Client: My target is a thermonuclease from Microbulbifer: MKKLLLLCVFSTTLQAAPLTNFQIIDGDTVHGYIGSEYTEIRLQCIDAPETYPSTQSHGPESTQTLIDLLSYGPVDFQSTGRDQYGRETGYLFVNGYNINQEMVARGAAWNYAYYCGNKFELEQDIAYYSNLGLWEDSAPKDPYCFRKNLDRDFCYYNPENNFVLDD

The starting binder is this nanobody: QVQLVESGGGLVRTGGSLRLSCAASGSNSFILFAKWYRQAPGLQREWIATILSFSYGDYASSVEGRFTGSRENEETVYLYLNNLEPEDTAVYYCEVFDRRTKKSYWGQGTQVTVSS

Co-folded model of the target and the binder:
């Protein structure tokens, strides 16, 4: 007696699900529904200029950019986990484009290096050297530093510290 | 030193299409972003498109909906010109910002001629 062993191989790729009836809270926070479940979403690997309790330069513009990007079509959410506040973390997609990535490339948010290393560093360089969005300011401050009222060297982007792809 | 070569221009009839190419030479070239310009005879050079790495671009109103940019790889970007009209006749230039050198570079231009 011999049976055929059917091997089910599960992909490690996270599956995206539709996000519906959503409200954009700020440049890195969206609330909405995954199926019937109310879900608070933190866009992973980006850090948007602050809008609450104090407004940072380009905070409202960052929020508006996210509104505009999510208006282009149906929104899908790919969860990567939960943060320390219980929010779902992950990526938003519209028409197959990663919206977290697009926010950084347009200068609407920083690459969040503390949590994600160099994940969107290329996109940040695109925005930085093109003077897009928040990079129109002469000395944009990291949103963490703005919230903490810090003024230290690490509060300011220095692309000379970036990964160099070759040489 | 990064060297750029535009190509893909030519003579095309009204309503036709072309694909312009902007290719960086050098073993370590890395186009961070590109801008396209054109210059008709006797006129000032005008910006027409900025090509970001994600297929999204920003376009002048005169070409939006007809022209589409894309990035082929780290060394090459394209501009697809569709529904061409005689007023699109110009020399087309690309300007690229190279990530490694942190400088902008220009190509020599490629002629596009649109006939009735």
């Amino acid at each position: 007696m011999k049976k055929l062993l059917l091997l089910c191989v599960f992909s490690t790729t996270l599956q995206a699900a539709p996000l519906t009836n959503f409200q954009i809270i700020d440049g890195d926070t969206v609330h909405g529904y995954i199926g019937s479940e109310y879900t608070e979403i933190r866009l992973q690997c980006i850090d948007a200029p602050e809008t609450y309790p104090s407004t940072q330069s380009h905070g409202p513009e960052s929020t508006q950019t996210l509104i505009d990007l999510l208006s282009y079509g149906p929104v899908d959410f790919q969860s990567t986990g939960r943060d320390q506040y219980g929010r779902e973390t992950g990526y938003l997609f519209v028409n197959g484009y990663n919206i977290n990535q697009e926010m950084v490339a347009r200068g609407a948010a920083w690459n969040y290096a503390y949590y994600c290393g160099n994940k969107f560093e290329l996109e940040q360089d695109i925005a930085y050297y093109s003077n897009l969005g928040l990079w129109e300011d002469s000395a944009p401050k990291d949103p963490y530093c703005f919230r903490k009222n810090l003024d230290r060297d690490f509060c300011y982007y220095n692309p000379e510290n970036n990964f160099v792809l070759d040489d | 030193q990064v060297q750029l070569v535009e190509s893909g221009g030519g003579l095309v009839r009204t309503g036709g299409s072309l694909r312009l190419s902007c290719a960086a030479s050098g073993s370590n070239s890395f186009i961070l972003f590109a801008k396209w310009y054109r210059q008709a005879p006797g006129l000032q050079r005008e910006w027409i498109a900025t090509i970001l790495s994600f297929s999204y671009g920003d376009y002048a109103s005169s070409v939006e909906g007809r022209f589409t940019g894309s990035r082929e790889n780290e060394e090459t970007v394209y501009l697809y010109l569709n529904n061409l009209e005689p007023e699109d006749t110009a020399v087309y230039y690309c300007e690229v910002f190279d990530r490694r050198t942190k400088k902008s570079y220009w190509g020599q231009g490629t002629q596009v001629t649109v006939s009735s």

Where does it sit?

Consultant: All structures and effects here come from a model that predicts and rates the interface, not from measurement. Numbering runs sequentially along each chain, with no antibody scheme.

The site is largely helical, with the target's L122, I126, Y129 and L132 offering nonpolar surface among acidic residues. In the binder's CDR1, N28 hydrogen-bonds to target D166, F30 meets L122, L32 lies across D125, I126 and Y129, and F33 covers Y129 and S130. In CDR2, L52 rests on target I126 and L132, S55 on Y97, and Y56 on R106. In CDR3, F97 and K102 lean on target Y129, while salt bridges join R99 to target E121 and D125, and K102 to target E160.

Client: What does S53T+F54P do to the binder?

Consultant: It is predicted to improve binding, so this variant becomes the template, the design that further changes build on. S53 has no stable contact, whereas T53 brushes target E102, A105 and I126. F54 grazes target Y97 and Q101, and P54 only Y97. Proline may steady CDR2, but these faint contacts explain little, and neither change can be credited alone.

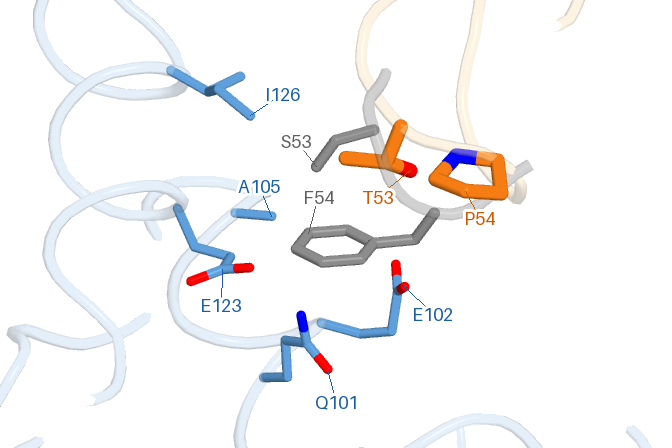
S53T+F54P near target Q101, E102, A105 and I126, with old side chains gray, new ones orange and target residues blue. Here and below, any dashes link polar atoms that lie close in one sampled model; the discussion ignores those that don't recur across predictions.

Client: And R100N, in CDR3?

Consultant: It ranks about the same, and the template stays. R100 only skims target D166, and N100 has no lasting contact. That marginal approach between opposite charges seems to contribute little.

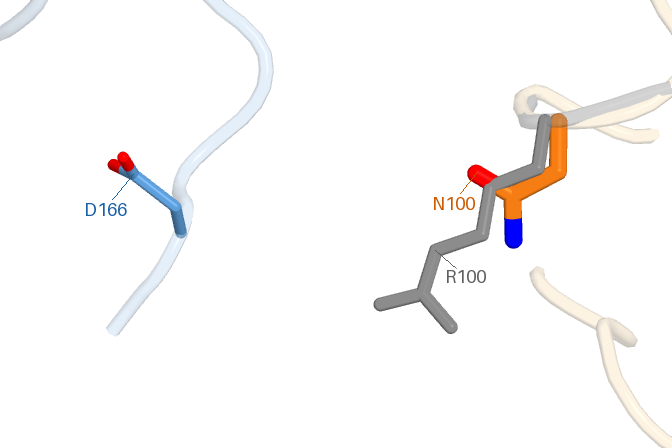
R100N beside target D166.

Client: How does P54V+F97D+R99N fare?

Consultant: It ranks far worse. The model cannot place this variant reliably, so its new contacts are unknown. It gives up the proline near target Y97, the ring against Y129, and the arginine paired with E121 and D125. Removing a positive charge and adding a negative one beside an acidic helix is plausibly costly, though the changes cannot be separated.

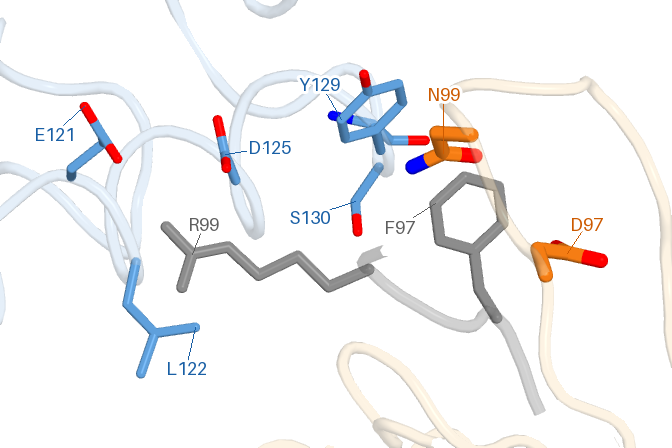
F97D and R99N laid onto the template's pose, with target E121, L122, D125 and Y129.

Client: What about F97W alone?

Consultant: The predicted effect is strongly negative. F97 sits against target Y129, but with tryptophan no dependable arrangement emerges. Since this is a single change, aromatic character is apparently not enough, and the larger ring may not fit.

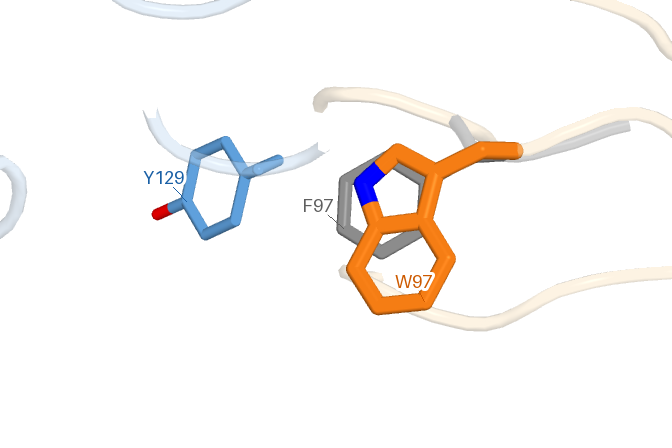
F97W next to target Y129.

Client: What happens with F30M+L32N+T53N?

Consultant: This variant is much less likely to bind, by the model. In the template, F30 contacts target L122, L32 spans D125, I126 and Y129, and T53 lies lightly against the site. The variant's placement is too uncertain to read. A polar asparagine replacing leucine on a largely nonpolar patch is one possible cause.

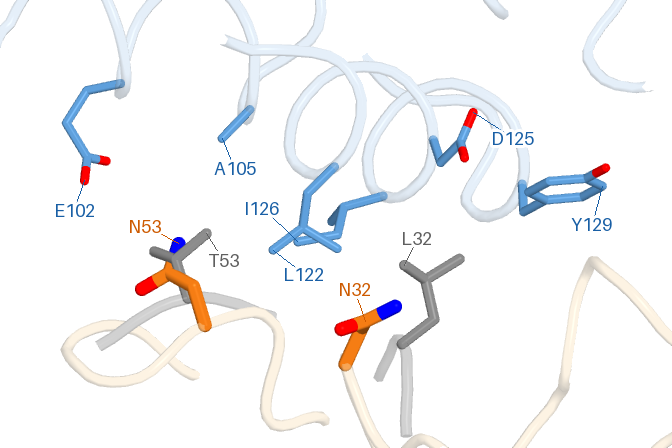
L32N and T53N overlaid on the template's pose, with target E102, A105, D125, I126 and Y129.

Client: And L52Y?

Consultant: It ranks far better and becomes the template. Y52 keeps the leucine's contacts with target I126 and L132 and also reaches S130. The gain belongs to this one change, probably because the broad ring covers the nonpolar patch more fully.

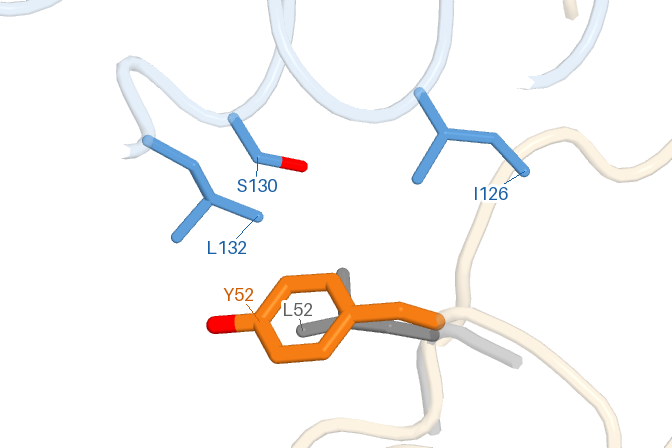
L52Y among target I126, S130 and L132.

Client: What does T53I+S55I give?

Consultant: It is predicted to impair binding severely. I53 presses on target A105, which threonine only brushes. I55 lies against target Y97 and E102 but lacks the hydrogen bond that S55 makes to E102 in this template. Losing both hydroxyls near that carboxylate, or crowding position 53, could explain the drop.

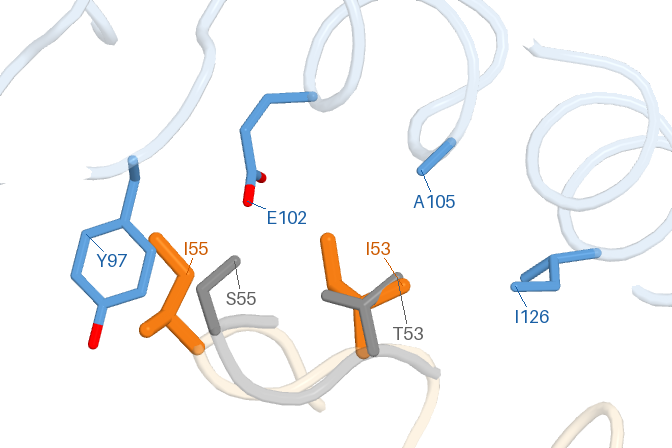
T53I+S55I with target Y97, E102, A105 and I126.

Client: How about S55A+D58E+S104N?

Consultant: The predicted effect is positive, and all three changes enter the template. A55 rests on target Y97 and E102. The serine's hydrogen bond to E102 goes, but binder T53 now supplies one, perhaps because the loop settles differently. Binder positions 58 and 104 have no persistent contact before or after, although an indirect contribution remains possible.

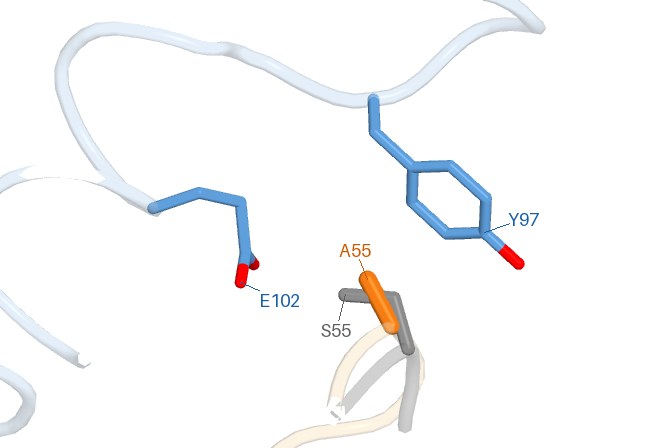
S55A beside target Y97 and E102.

Client: What about P54A+F97S?

Consultant: That variant ranks far worse. A54 grazes target Y97 just as proline does, while S97 loses the ring's contact with target Y129. Binder K102 also stops resting on target E160, and a new backbone hydrogen bond from A55 to target R106 does not compensate. The missing ring is the likelier cause, though a looser CDR2 may contribute.

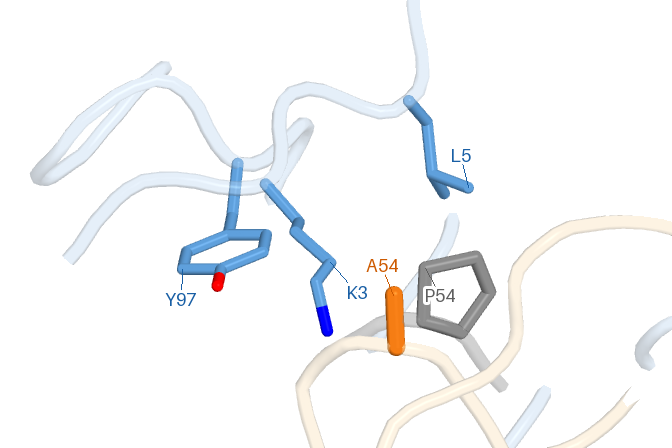
P54A with target K3, L5 and Y97.

Client: And L32V+A55F?

Consultant: By the model, binding becomes much less likely. The shorter V32 retains target I126 but loses D125 and Y129. F55 meets the same residues as alanine, yet the hydrogen bond from binder T53 to target E102 disappears. Reduced reach in CDR1 and extra bulk in CDR2 may both matter.

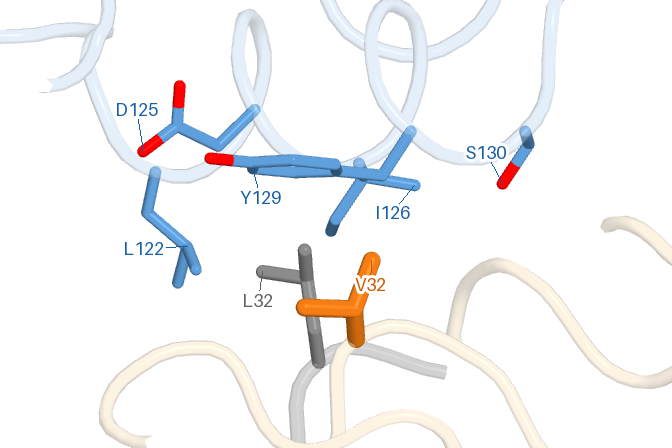
L32V facing target L122, D125, I126 and Y129.

Client: What is the result for L32H+R99V?

Consultant: The predicted effect is large and negative, with no trustworthy placement to inspect. Valine cannot reproduce the salt bridges from R99 to target E121 and D125, and histidine is more polar than the leucine lying across D125, I126 and Y129. Either change could undermine the fit to this helix.

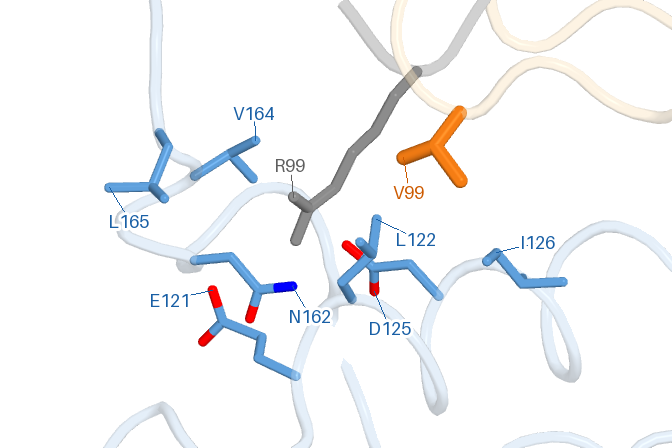
R99V with target E121, L122, D125 and nearby residues.

Client: How does F33Y+Y52H+Y56F compare?

Consultant: It ranks far below the template. Position 33 keeps its contact with target Y129, and F56 adds L132 to the tyrosine's contact with R106. H52, however, holds only target I126, losing S130 and L132. That shrinking coverage suggests position 52 is responsible, although the added hydroxyl at 33 cannot be cleared.

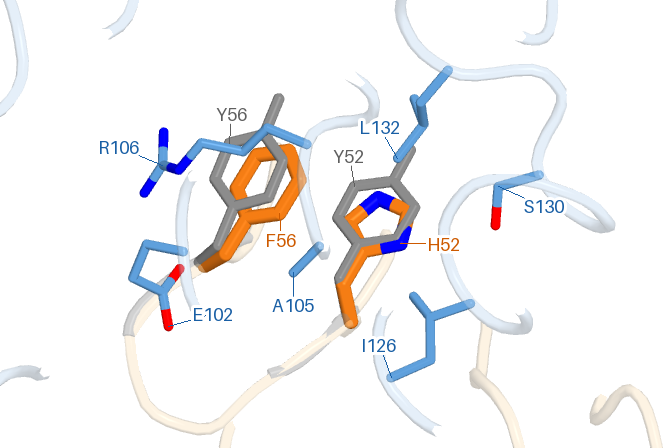
Y52H and Y56F near target R106, I126, S130 and L132.

Client: What follows from L32A+K102P?

Consultant: It is predicted to impair binding greatly. A32 merely skims target L122 and I126, in place of leucine's broad contact. P102 still meets target Y129 but loses the salt bridge to E160. Elsewhere, binder F30 moves from target L122 to F163, binder E74 meets L122, and T53 leans on target E102. The interface seems to shift when these two supports go.

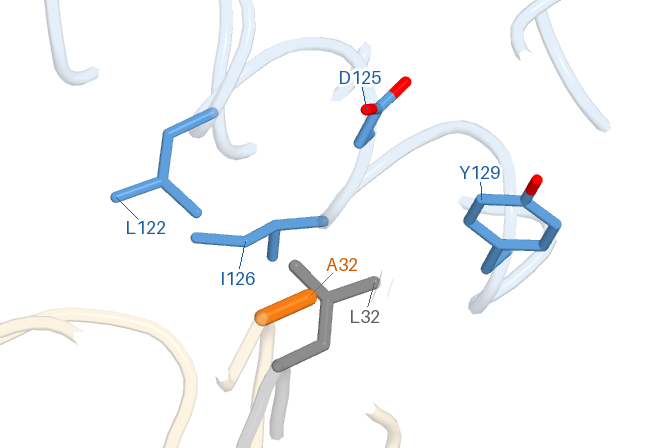
L32A opposite target L122, D125, I126 and Y129.

Client: And Y56F+D98N?

Consultant: This variant is more likely to bind, by the model, and becomes the template. F56 keeps target R106 and adds L132, a nonpolar neighbor that may suit a ring without a hydroxyl. Position 98 has no regular contact either way, but removing its negative charge could help near an acidic surface. Binder N28 also gains target L165 and a hydrogen bond to the D166 backbone, while R100 gains target F163. Either change could be behind the improvement.

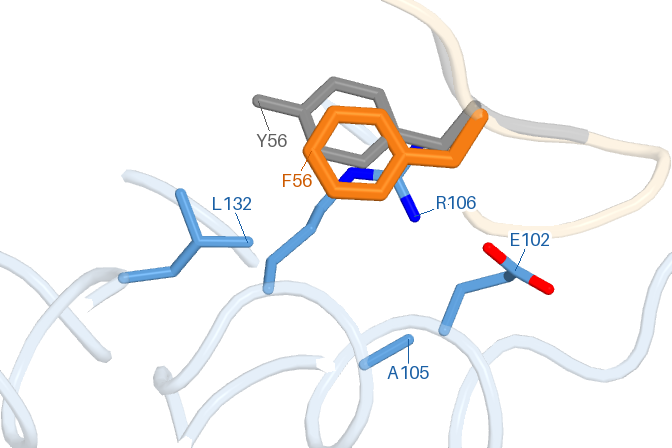
Y56F with target E102, A105, R106 and L132.

Client: What does L32M+P54A+F97S do?

Consultant: It ranks far worse. M32 preserves leucine's partners and A54 still grazes target Y97, but S97 again lets go of target Y129. Binder F33 loses Y129 too, and N28 loses its newly gained contacts. Weakened packing around Y129 is a reasonable reading, though F97S again comes together with P54A.

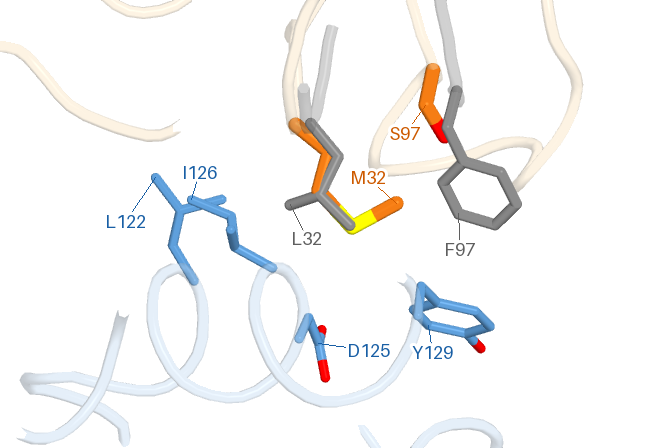
L32M and F97S near target L122, D125, I126 and Y129.

Client: How about A55I?

Consultant: Predicted binding is essentially unchanged, so the template keeps alanine. Both side chains lie against target Y97 and E102, and binder T53 gains some packing on E102. Since isoleucine is tolerated here, T53I looks the likelier problem in T53I+S55I, although the templates differ.

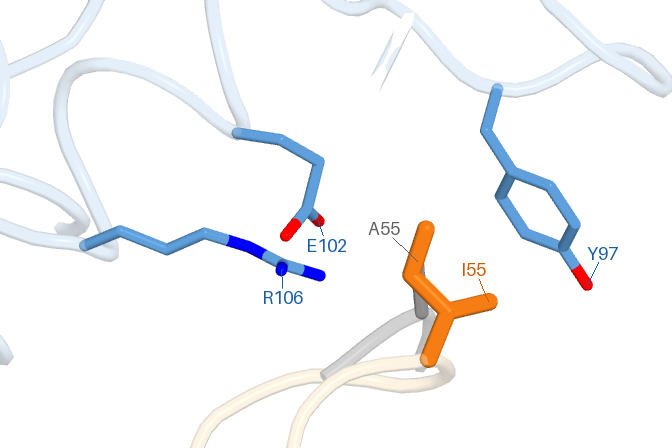
A55I beside target Y97, E102 and R106.

Client: And F30Y+K102D?

Consultant: The predicted effect is negative. Y30 contacts target L165 instead of L122. D102 hardly reaches target Y129 and loses E160, which may repel it. Binder R99 picks up target Y129 and a hydrogen bond to the P159 backbone, but L32 loses Y129, and N28 loses L165 and its bond to the D166 backbone. Both changes may share the cost.

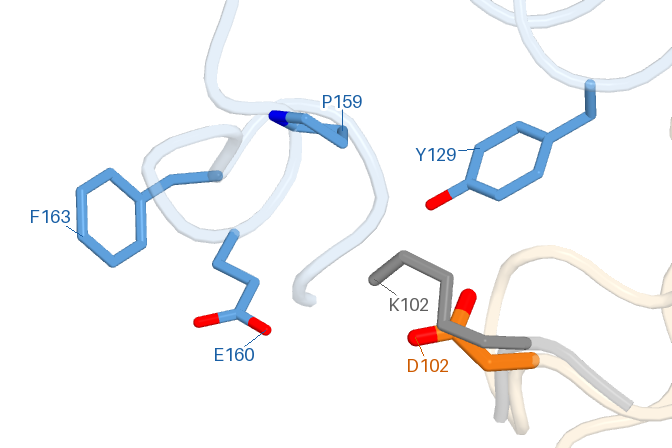
K102D with target Y129, P159, E160 and F163.

Client: What about F33G+F56V+R100Q?

Consultant: It is far less likely to bind, by the model, and has no reliable placement. In the template, F33 covers target Y129 and S130, F56 meets R106 and L132, and R100 meets F163. Removing two rings probably sacrifices much of that packing, but no new contacts are available to confirm it.

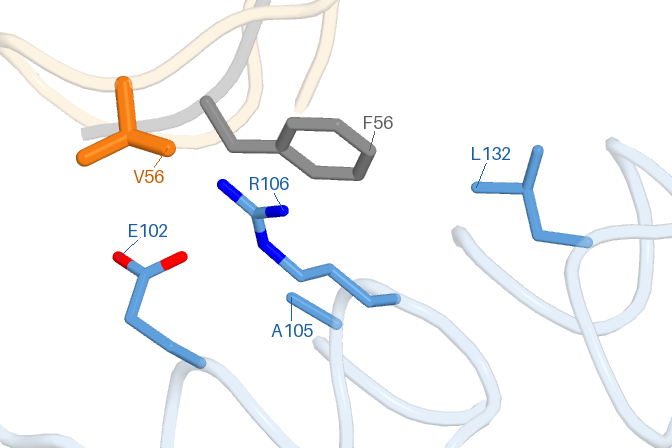
F56V near target E102, A105, R106 and L132.

Client: Which design comes out best overall?

Consultant: The template carrying L52Y+S53T+F54P+S55A+Y56F+D58E+D98N+S104N. It ranks far better than the start, and its interface is predicted with confidence. Its sequence is: QVQLVESGGGLVRTGGSLRLSCAASGSNSFILFAKWYRQAPGLQREWIATIYTPAFGEYASSVEGRFTGSRENEETVYLYLNNLEPEDTAVYYCEVFNRRTKKNYWGQGTQVTVSS

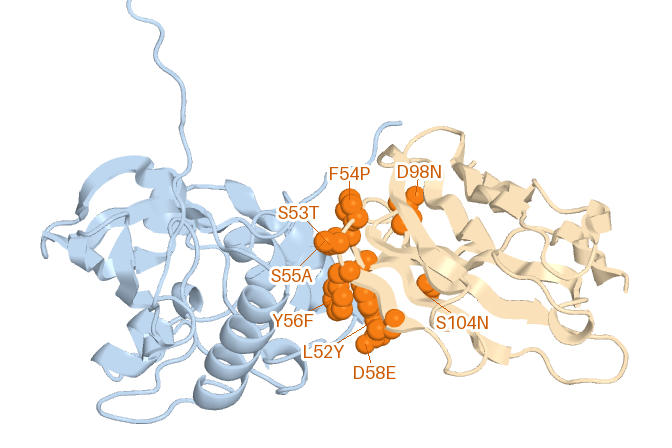
The whole final complex, with the target pale blue, the binder pale orange, and side chains that differ from the start as orange spheres.

Client: So what does this target want from a binder?

Consultant: The predictions favor nonpolar coverage of target L122, I126, Y129 and L132, bordered by positive charge. On the binder, that means keeping F30, L32, F33 and F97, with R99 facing target E121 and D125, K102 near target E160, and N28 hydrogen-bonding to target D166. Much of that evidence comes from combined changes, so the individual roles are inferred.

In CDR2, tyrosine at 52 gives the clearest predicted gain. The favored loop also has threonine at 53 to bond with target E102, proline at 54 and phenylalanine at 56, while 55 accepts alanine or isoleucine.

The predictions argue against tryptophan at binder position 97 and, less directly, against small or polar residues at 32 and 97, histidine at 52, stripping the rings from 33 and 56, and losing the positive charges at 99 and 102.